# Side-chain changes in a nanobody modelled against glycyl-tRNA synthetase

The target is the alpha subunit of glycyl-tRNA synthetase from Gammaproteobacteria, possibly a single domain of it: MALTDNPEVNALIDRLCAEGCTVVQEYILALESGTEHPAYAHLDTAGRRLLLAELRAIMAVYESQG

The starting binder is a nanobody, numbered sequentially along its chain: QVQLVESGGGSVQAGGSLRLSCVASGDTLKLFYMGWFRQAPGKEREGVAALFLIRGSPYYADSVKGRFTVSLDNAKNTVYLQMNSLKPEDTALYYCAADKLFEGSALDPEKYDYWGQGTQVTVSA

Backbone model:
């Protein structure tokens, strides 16, 4: 699976995926609602869109296998 | 439904290296994590290293970072643990494990459903 071009986003995705699908889904919901969160507070709008897109892609693989 | 077979254990002097292998067979298409765990006598089983298979992301216990490397050969359904700079405290029975649920921490043994029988690693001073 390809990494994004943003090293900070890649590192955050890896940390969240270590915690499992519930944590990943919680972050998806926060990003979708526009909720500020310390974990991605340092990301600009483009970084947050990239993060959301990648987390959604991971959950789509998980859901298709379930 | 998933069978895991470890190999590569043995005895080595401190500072030495070993490479463990874990061959997965059976219904392997839906695995989310594969990992290595260890249990020393009188201690609880602990996570050593794991791979999140969707991204290929490795995770390591603090005690082994910089010394151990986990990797995957997809063509052989085989996960490796390269162990360098071994210490006597690395002596343990090492287990391969796999998880289909993506529901917990990558290094938490209670979240893994499939286990091998273990391979012994002994590191002498």
């Amino acid at each position: 699976m390809a990494l994004t071009d943003n090293p900070e986003v890649n590192a955050l995705i890896d940390r969240l995926c270590a915690e499992g699908c519930t944590v990943v889904q919680e972050y998806i919901l926060a990003l979708e609602s526009g909720t500020e969160h310390p974990a991605y507070a340092h990301l600009d709008t483009a970084g947050r869109r990239l993060l959301l897109a990648e987390l959604r892609a991971i959950m789509a693989v998980y859901e298709s296998q379930g | 439904q998933v069978q895991l077979v470890e190999s590569g254990g043995g005895s080595v002097q401190a500072g030495g290296s070993l490479r463990l292998s874990c061959v997965a067979s059976g219904d392997t298409l839906k695995l989310f994590y594969m990992g290595w765990f260890r249990q020393a006598p009188g201690k609880e089983r602990e996570g050593v290293a794991a791979l999140f298979l969707i991204r290929g992301s490795p995770y390591y216990a603090d005690s082994v970072k910089g010394r151990f490397t986990v990797s995957l050969d997809n063509a052989k359904n085989t996960v490796y643990l390269q162990m360098n700079s071994l210490k006597p405290e690395d002596t343990a029975l090492y287990y391969c494990a796999a998880d289909k649920l993506f529901e917990g921490s990558a290094l938490d043994p209670e979240k893994y459903d499939y286990w091998g029988q273990g391979t012994q690693v002994t590191v002498s001073a």

All structures and binding outcomes are computed, reflecting how a structure prediction model rates each interface, and none is measured.

1. Gly104Ile, in the binder's CDR3, is predicted to be damaging relative to the starting design, which remains the baseline. Gly104 only grazes target Ala18, Glu19 and Gly20, and with isoleucine there the model cannot place the binder reliably. The loop may need the small size or backbone freedom of glycine where it passes the target.

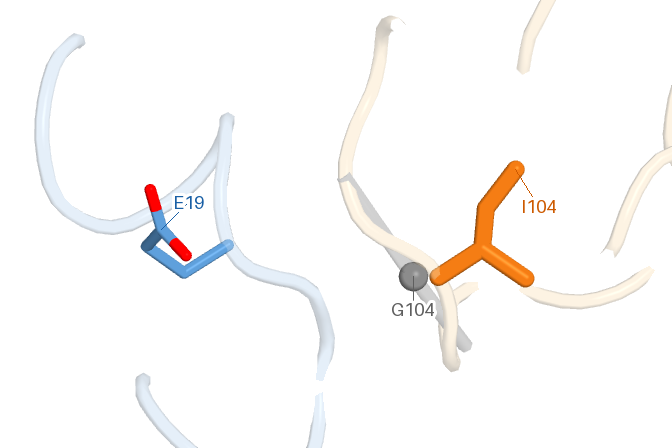
Gly104Ile beside target Glu19, with the old side chain in gray, the new one in orange and target residues in blue. Dashes in these pictures mark polar contacts in a single prediction; only those that persist from model to model count as bonds in the text.

2. Ser57Leu/Gly104Ala is strongly disfavored by the calculation, and both changes are dropped. Ser57, in CDR2, hydrogen-bonds to target Asp14, which a leucine side chain cannot do, while alanine adds a methyl group at the CDR3 glycine. Either could be responsible, and the binding geometry is too uncertain to separate them.

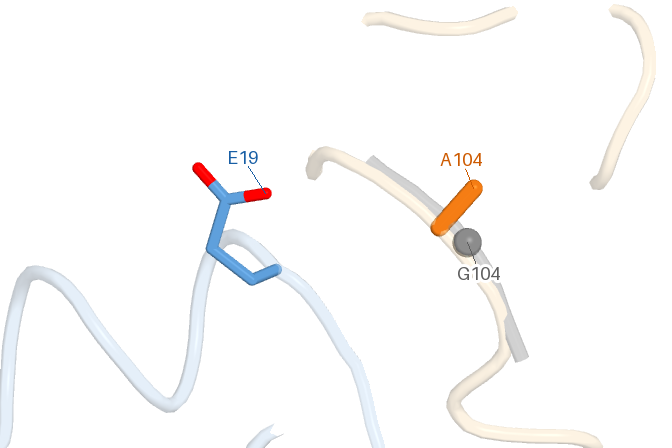
The Gly104Ala change, shown with target Glu19.

3. With Arg55Gln, the modelled interaction gets much weaker, so arginine stays. This CDR2 residue forms a salt bridge with target Asp14 and rests against target Ile13 and Ile58. Glutamine is polar but shorter and uncharged, and no dependable complex emerges. The likely inference is that hydrogen-bonding capacity cannot replace the charge and reach of arginine.

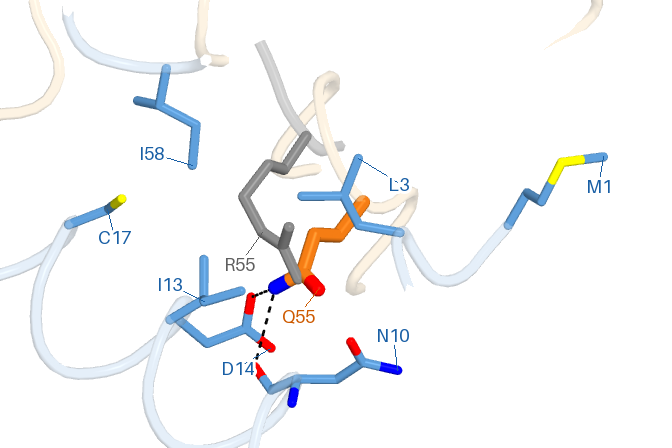
Arg55Gln with target Met1, Leu3, Asn10, Ile13, Asp14, Cys17 and Ile58.

4. Arg55Phe is predicted to be severely damaging and is discarded. An aromatic ring could in principle suit the target's two isoleucines, but it offers the Asp14 carboxylate no charged partner, and the binder's placement again becomes uncertain. Neither a neutral polar group nor a hydrophobic one substitutes for arginine, which points to the salt bridge.

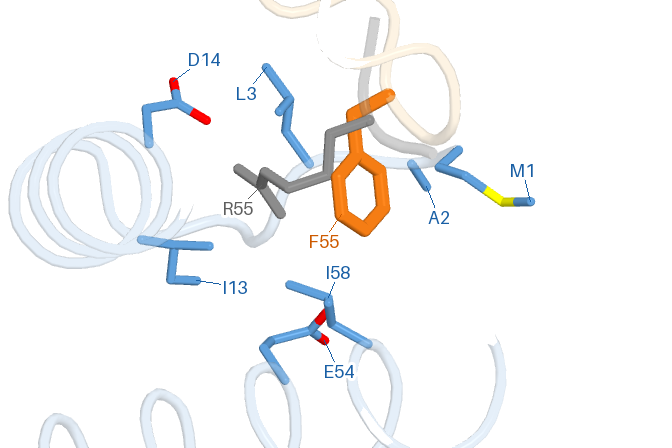
Arg55Phe, laid onto the earlier design's pose, with target Met1, Ala2, Leu3, Ile13, Asp14, Glu54 and Ile58.

5. Glu103Arg, in CDR3, is predicted to be tolerated, without a gain that would displace the baseline. The glutamate brushes target Cys21 and Tyr62, and the arginine lies just as loosely by target Glu19 and Gly20, forming no salt bridge. Elsewhere, binder Tyr33 and the backbone of binder Ser105 gain hydrogen bonds to the backbone of target Ala18, while binder Phe52 loses contact with target Ile58. That a charge reversal matters so little suggests a peripheral side chain.

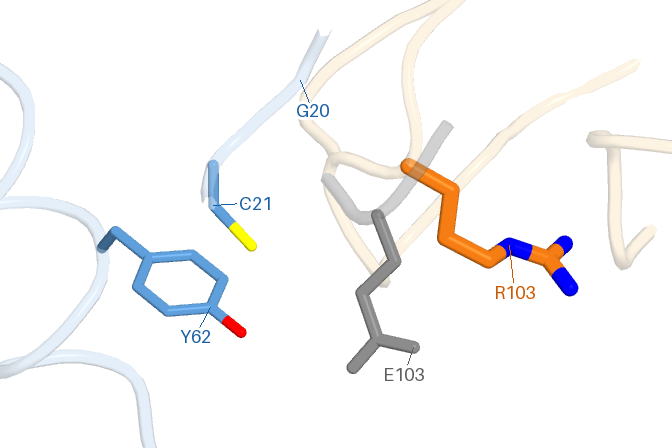
Glu103Arg with target Gly20, Cys21 and Tyr62.

6. The calculation strongly disfavors Phe102Val, and the baseline is unchanged. Phe102, in CDR3, nestles among target Cys17, Gly20, Cys21, Ile58 and Tyr62, and shares a main-chain hydrogen bond with Cys21. The valine candidate has no trustworthy docked arrangement. Although hydrophobic, valine is probably too short to fill this largely nonpolar site.

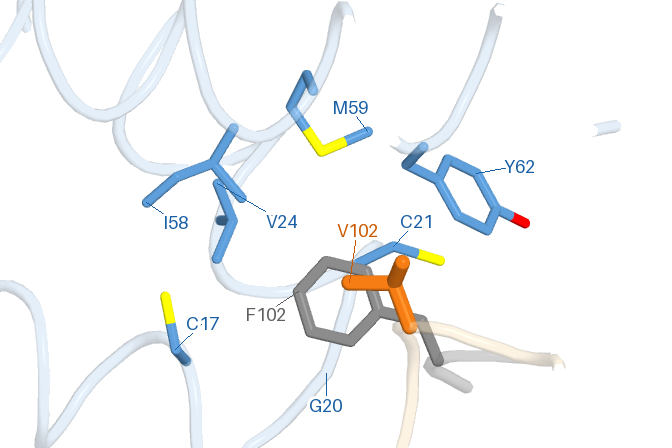
Phe102Val, laid onto the earlier design's pose, with target Cys17, Gly20, Cys21, Val24, Ile58, Met59 and Tyr62.

7. The modelled interaction gets weaker with Leu29Arg/Lys30Val, a pair of CDR1 changes that is not kept. Leu29 has only marginal contact with target Gln65, whereas Lys30 lies against that residue and hydrogen-bonds to its backbone. The model finds no secure position for this candidate. Losing the lysine's reach or putting a charge in place of leucine might each do harm, and the pair does not distinguish them.

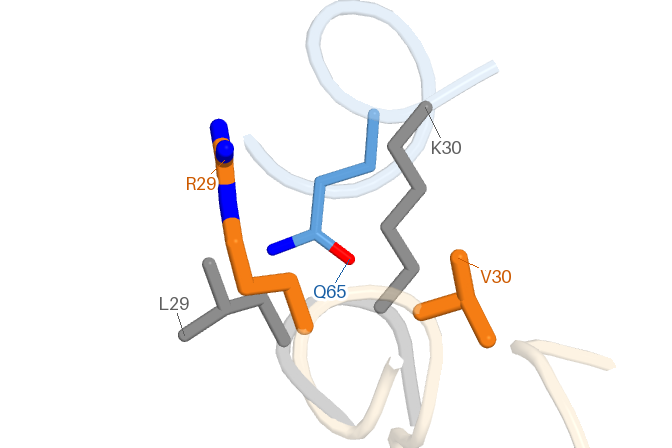
Leu29Arg/Lys30Val, laid onto the earlier design's pose, with target Gln65.

8. Leu29Ser/Ser105Val is disfavored by the calculation and set aside. Both original residues sit at the fringe, Leu29 near target Gln65 and Ser105, in CDR3, near target Ala18 and Glu19, yet the candidate docks unreliably. Such faint contacts do not explain the result. Leucine may support the shape of CDR1, or branched valine may crowd CDR3, but neither change is isolated.

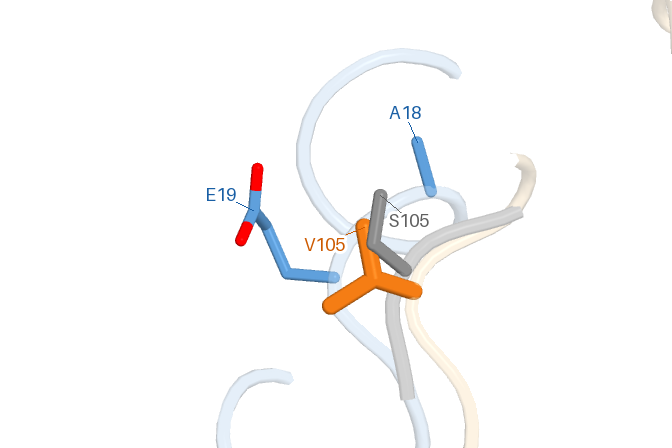
The Ser105Val change, shown with target Ala18 and Glu19.

9. Phe52Tyr is predicted to be highly damaging, so CDR2 keeps its phenylalanine. The ring sits against target Cys17 and Ile58, and adding a single hydroxyl leaves the modelled complex ill defined. Plausibly, this nonpolar patch has neither room nor a hydrogen-bonding partner for the extra group.

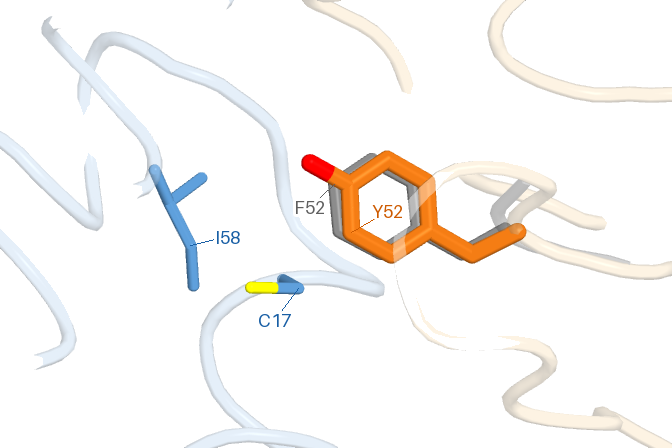
Phe52Tyr, laid onto the earlier design's pose, with target Cys17 and Ile58.

10. Glu103Leu leaves the modelled interaction essentially unchanged and is not adopted. As with arginine, slight contact with target Cys21 and Tyr62 gives way to slight contact with target Glu19 and Gly20. Acidic, basic and hydrophobic residues fare alike here, so this side chain appears to contribute little.

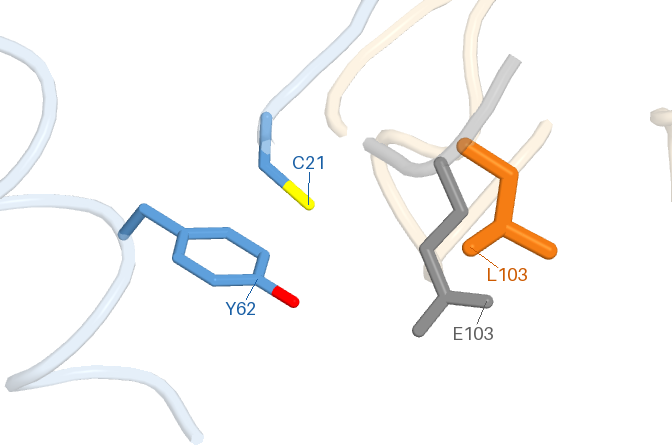
Glu103Leu with target Cys21 and Tyr62.

11. Ala106Thr, in CDR3, is predicted to be advantageous and becomes the baseline. Threonine keeps alanine's side-chain contact with target Ala18, but the main-chain hydrogen bond to that residue now comes from binder Ser105. Binder Tyr33 also bonds to the Ala18 backbone, and binder Arg55 to the backbone of target Asn10. In exchange, binder Lys30 loses its hydrogen bond to target Gln65, and binder Tyr59 its close fit against target Asp14. The larger residue may reseat the loops slightly, though the new Ala18 bonds alone are an unlikely explanation, since they also appear with Glu103Arg without benefit.

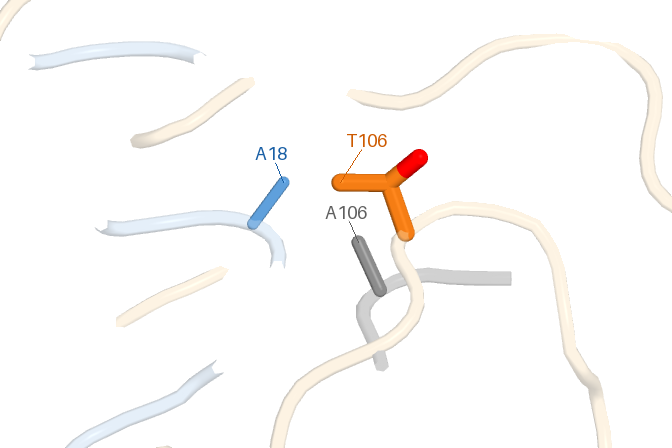
Ala106Thr with target Ala18.

12. Phe32Tyr, in CDR1, is disfavored by the calculation against the new baseline and is not retained. Either ring lies against target Tyr62, and the hydroxyl finds no new partner. Binder Arg55 meanwhile regains contact with target Ile58 and loses its bond to the backbone of target Asn10. These small shifts give no clear reason for the decline, although an unpaired polar group could carry a cost.

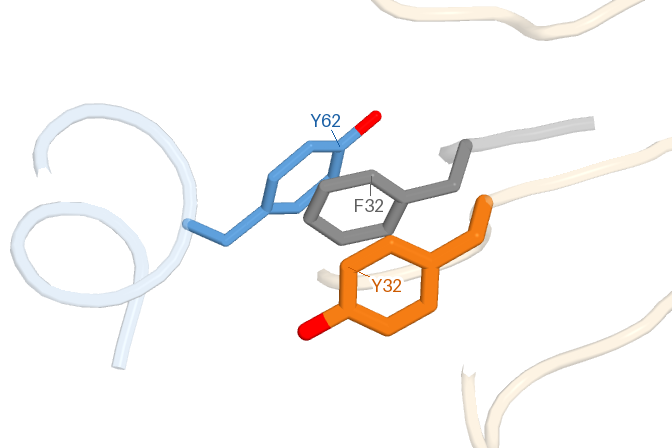
Phe32Tyr with target Tyr62.

13. With Phe32Trp, the modelled interaction gets much stronger, and this candidate takes over as the baseline. Where phenylalanine meets only target Tyr62, tryptophan also covers Ile58 and Val61 on the same helix. Binder Ile54 gives up its contact with target Ile58, and binder Tyr59 its contact with target Ala18. The broad indole ring seems to suit this hydrophobic face, adding nonpolar surface that tyrosine's hydroxyl cannot supply.

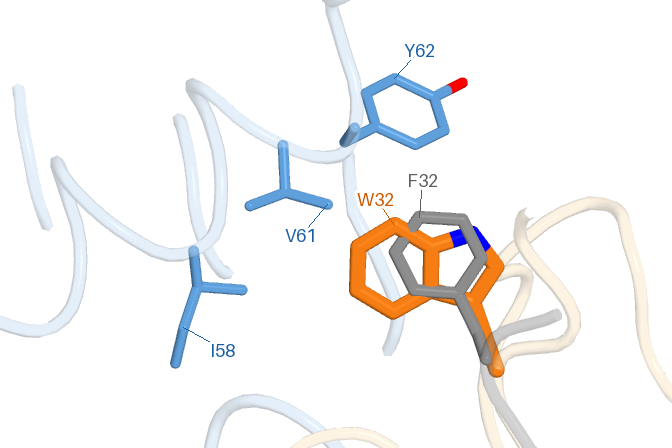
Phe32Trp with target Ile58, Val61 and Tyr62.

14. Arg55Gly is predicted to be very damaging, and the baseline stands. The salt bridge to target Asp14, the contact with Ile13 and the hydrogen bond to the Asn10 backbone all disappear, leaving glycine faintly in touch with target Leu3. Binder Ile54 also loses its hold on target Met1, and binder Lys30 a bond to the backbone of target Ser64. Even with tryptophan at position 32, the interface appears to depend on this arginine.

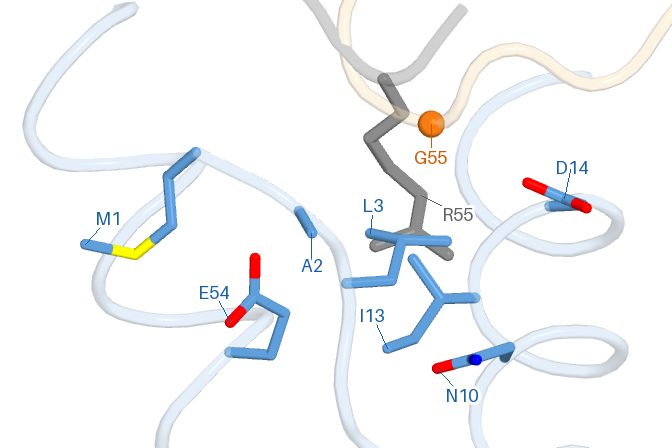
Arg55Gly with target Met1, Ala2, Leu3, Asn10, Ile13, Asp14 and Glu54.

15. Asp99Ser/Ser105Gly is favored by the calculation, and both CDR3 changes enter the baseline. Position 99 has no persistent target contact before or after, and Gly105 merely skims target Ala18, without serine's main-chain hydrogen bond. Binder Trp32 trades its contact with target Ile58 for a hydrogen bond and close contact with target Gln65, and binder Tyr59 returns to target Asp14. Binder Lys30 and Tyr33 lose their bonds to the backbones of target Ser64 and Ala18, respectively. The benefit is probably indirect, perhaps through loop shape or the removal of a negative charge near an acidic target, and cannot be assigned to either change.

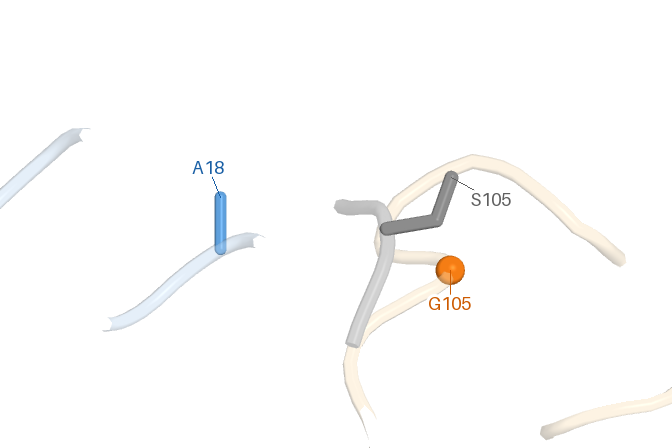
The Ser105Gly change, shown with target Ala18.

16. The modelled interaction gets far weaker with Phe102Leu, which is rejected. Leucine still meets target Cys17, Gly20, Cys21 and Tyr62, but no longer reaches Ile58, and a backbone hydrogen bond to Tyr62 replaces the one to Cys21. Binder Ile54 also draws away from target Val61, and binder Ser57 fits less closely against target Asp14. Together with the valine result, this suggests that the site needs the length and flat surface of an aromatic ring.

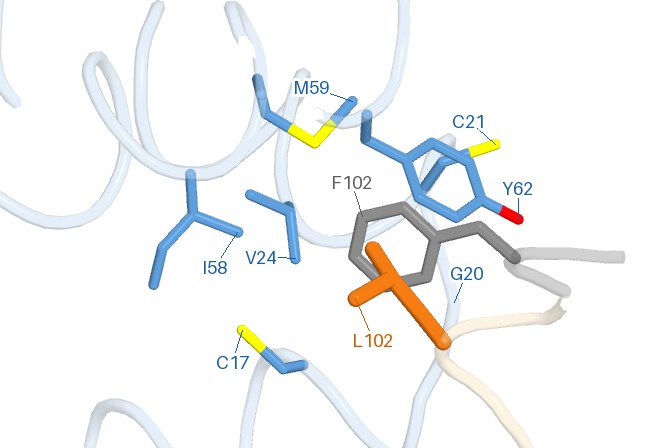
Phe102Leu with target Cys17, Gly20, Cys21, Val24, Ile58, Met59 and Tyr62.

The best design is candidate 15, which carries Phe32Trp/Asp99Ser/Ser105Gly/Ala106Thr and has a confidently modelled interface, predicted to be far better than the starting one: QVQLVESGGGSVQAGGSLRLSCVASGDTLKLWYMGWFRQAPGKEREGVAALFLIRGSPYYADSVKGRFTVSLDNAKNTVYLQMNSLKPEDTALYYCAASKLFEGGTLDPEKYDYWGQGTQVTVSA

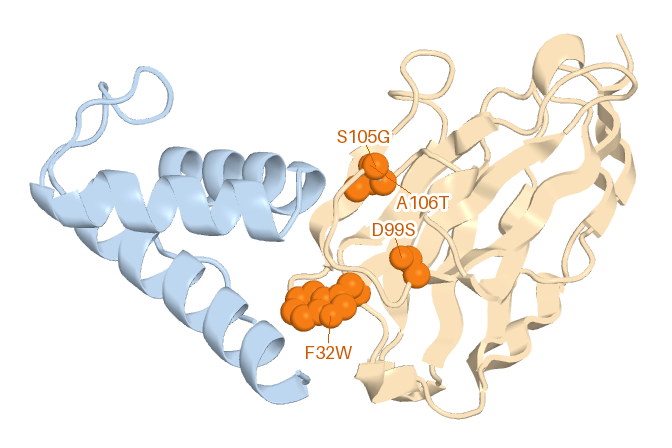
The whole final complex, with the target in pale blue, the binder in pale orange and the side chains that differ from the start as orange spheres.

For this target, the predictions favor aromatic side chains against the nonpolar surfaces of two helices, with a charged anchor alongside. Binder Phe102 fills the site between target Cys17, Cys21, Ile58 and Tyr62, and binder Phe52 covers Cys17. Binder Trp32, the most beneficial single change, spans target Val61, Tyr62 and Gln65, with binder Ile54 also against Val61. Target Asp14 is best met by arginine at binder position 55, supported by hydrogen bonds from binder Ser57 and Tyr59. Binder Tyr33 bonds to the backbone of target Cys17, and threonine is preferred to alanine at binder position 106, against target Ala18.

The predictions argue against smaller aliphatic residues at binder position 102, tyrosine at 32 or 52, loss of the arginine at 55, and bulk at Gly104. Position 103 accepts varied chemistry without gain. Evidence on positions 29, 30, 57, 99 and 105 comes only from paired changes, but it leans toward keeping Leu29, Lys30 and Ser57 and combining Ser99 with Gly105.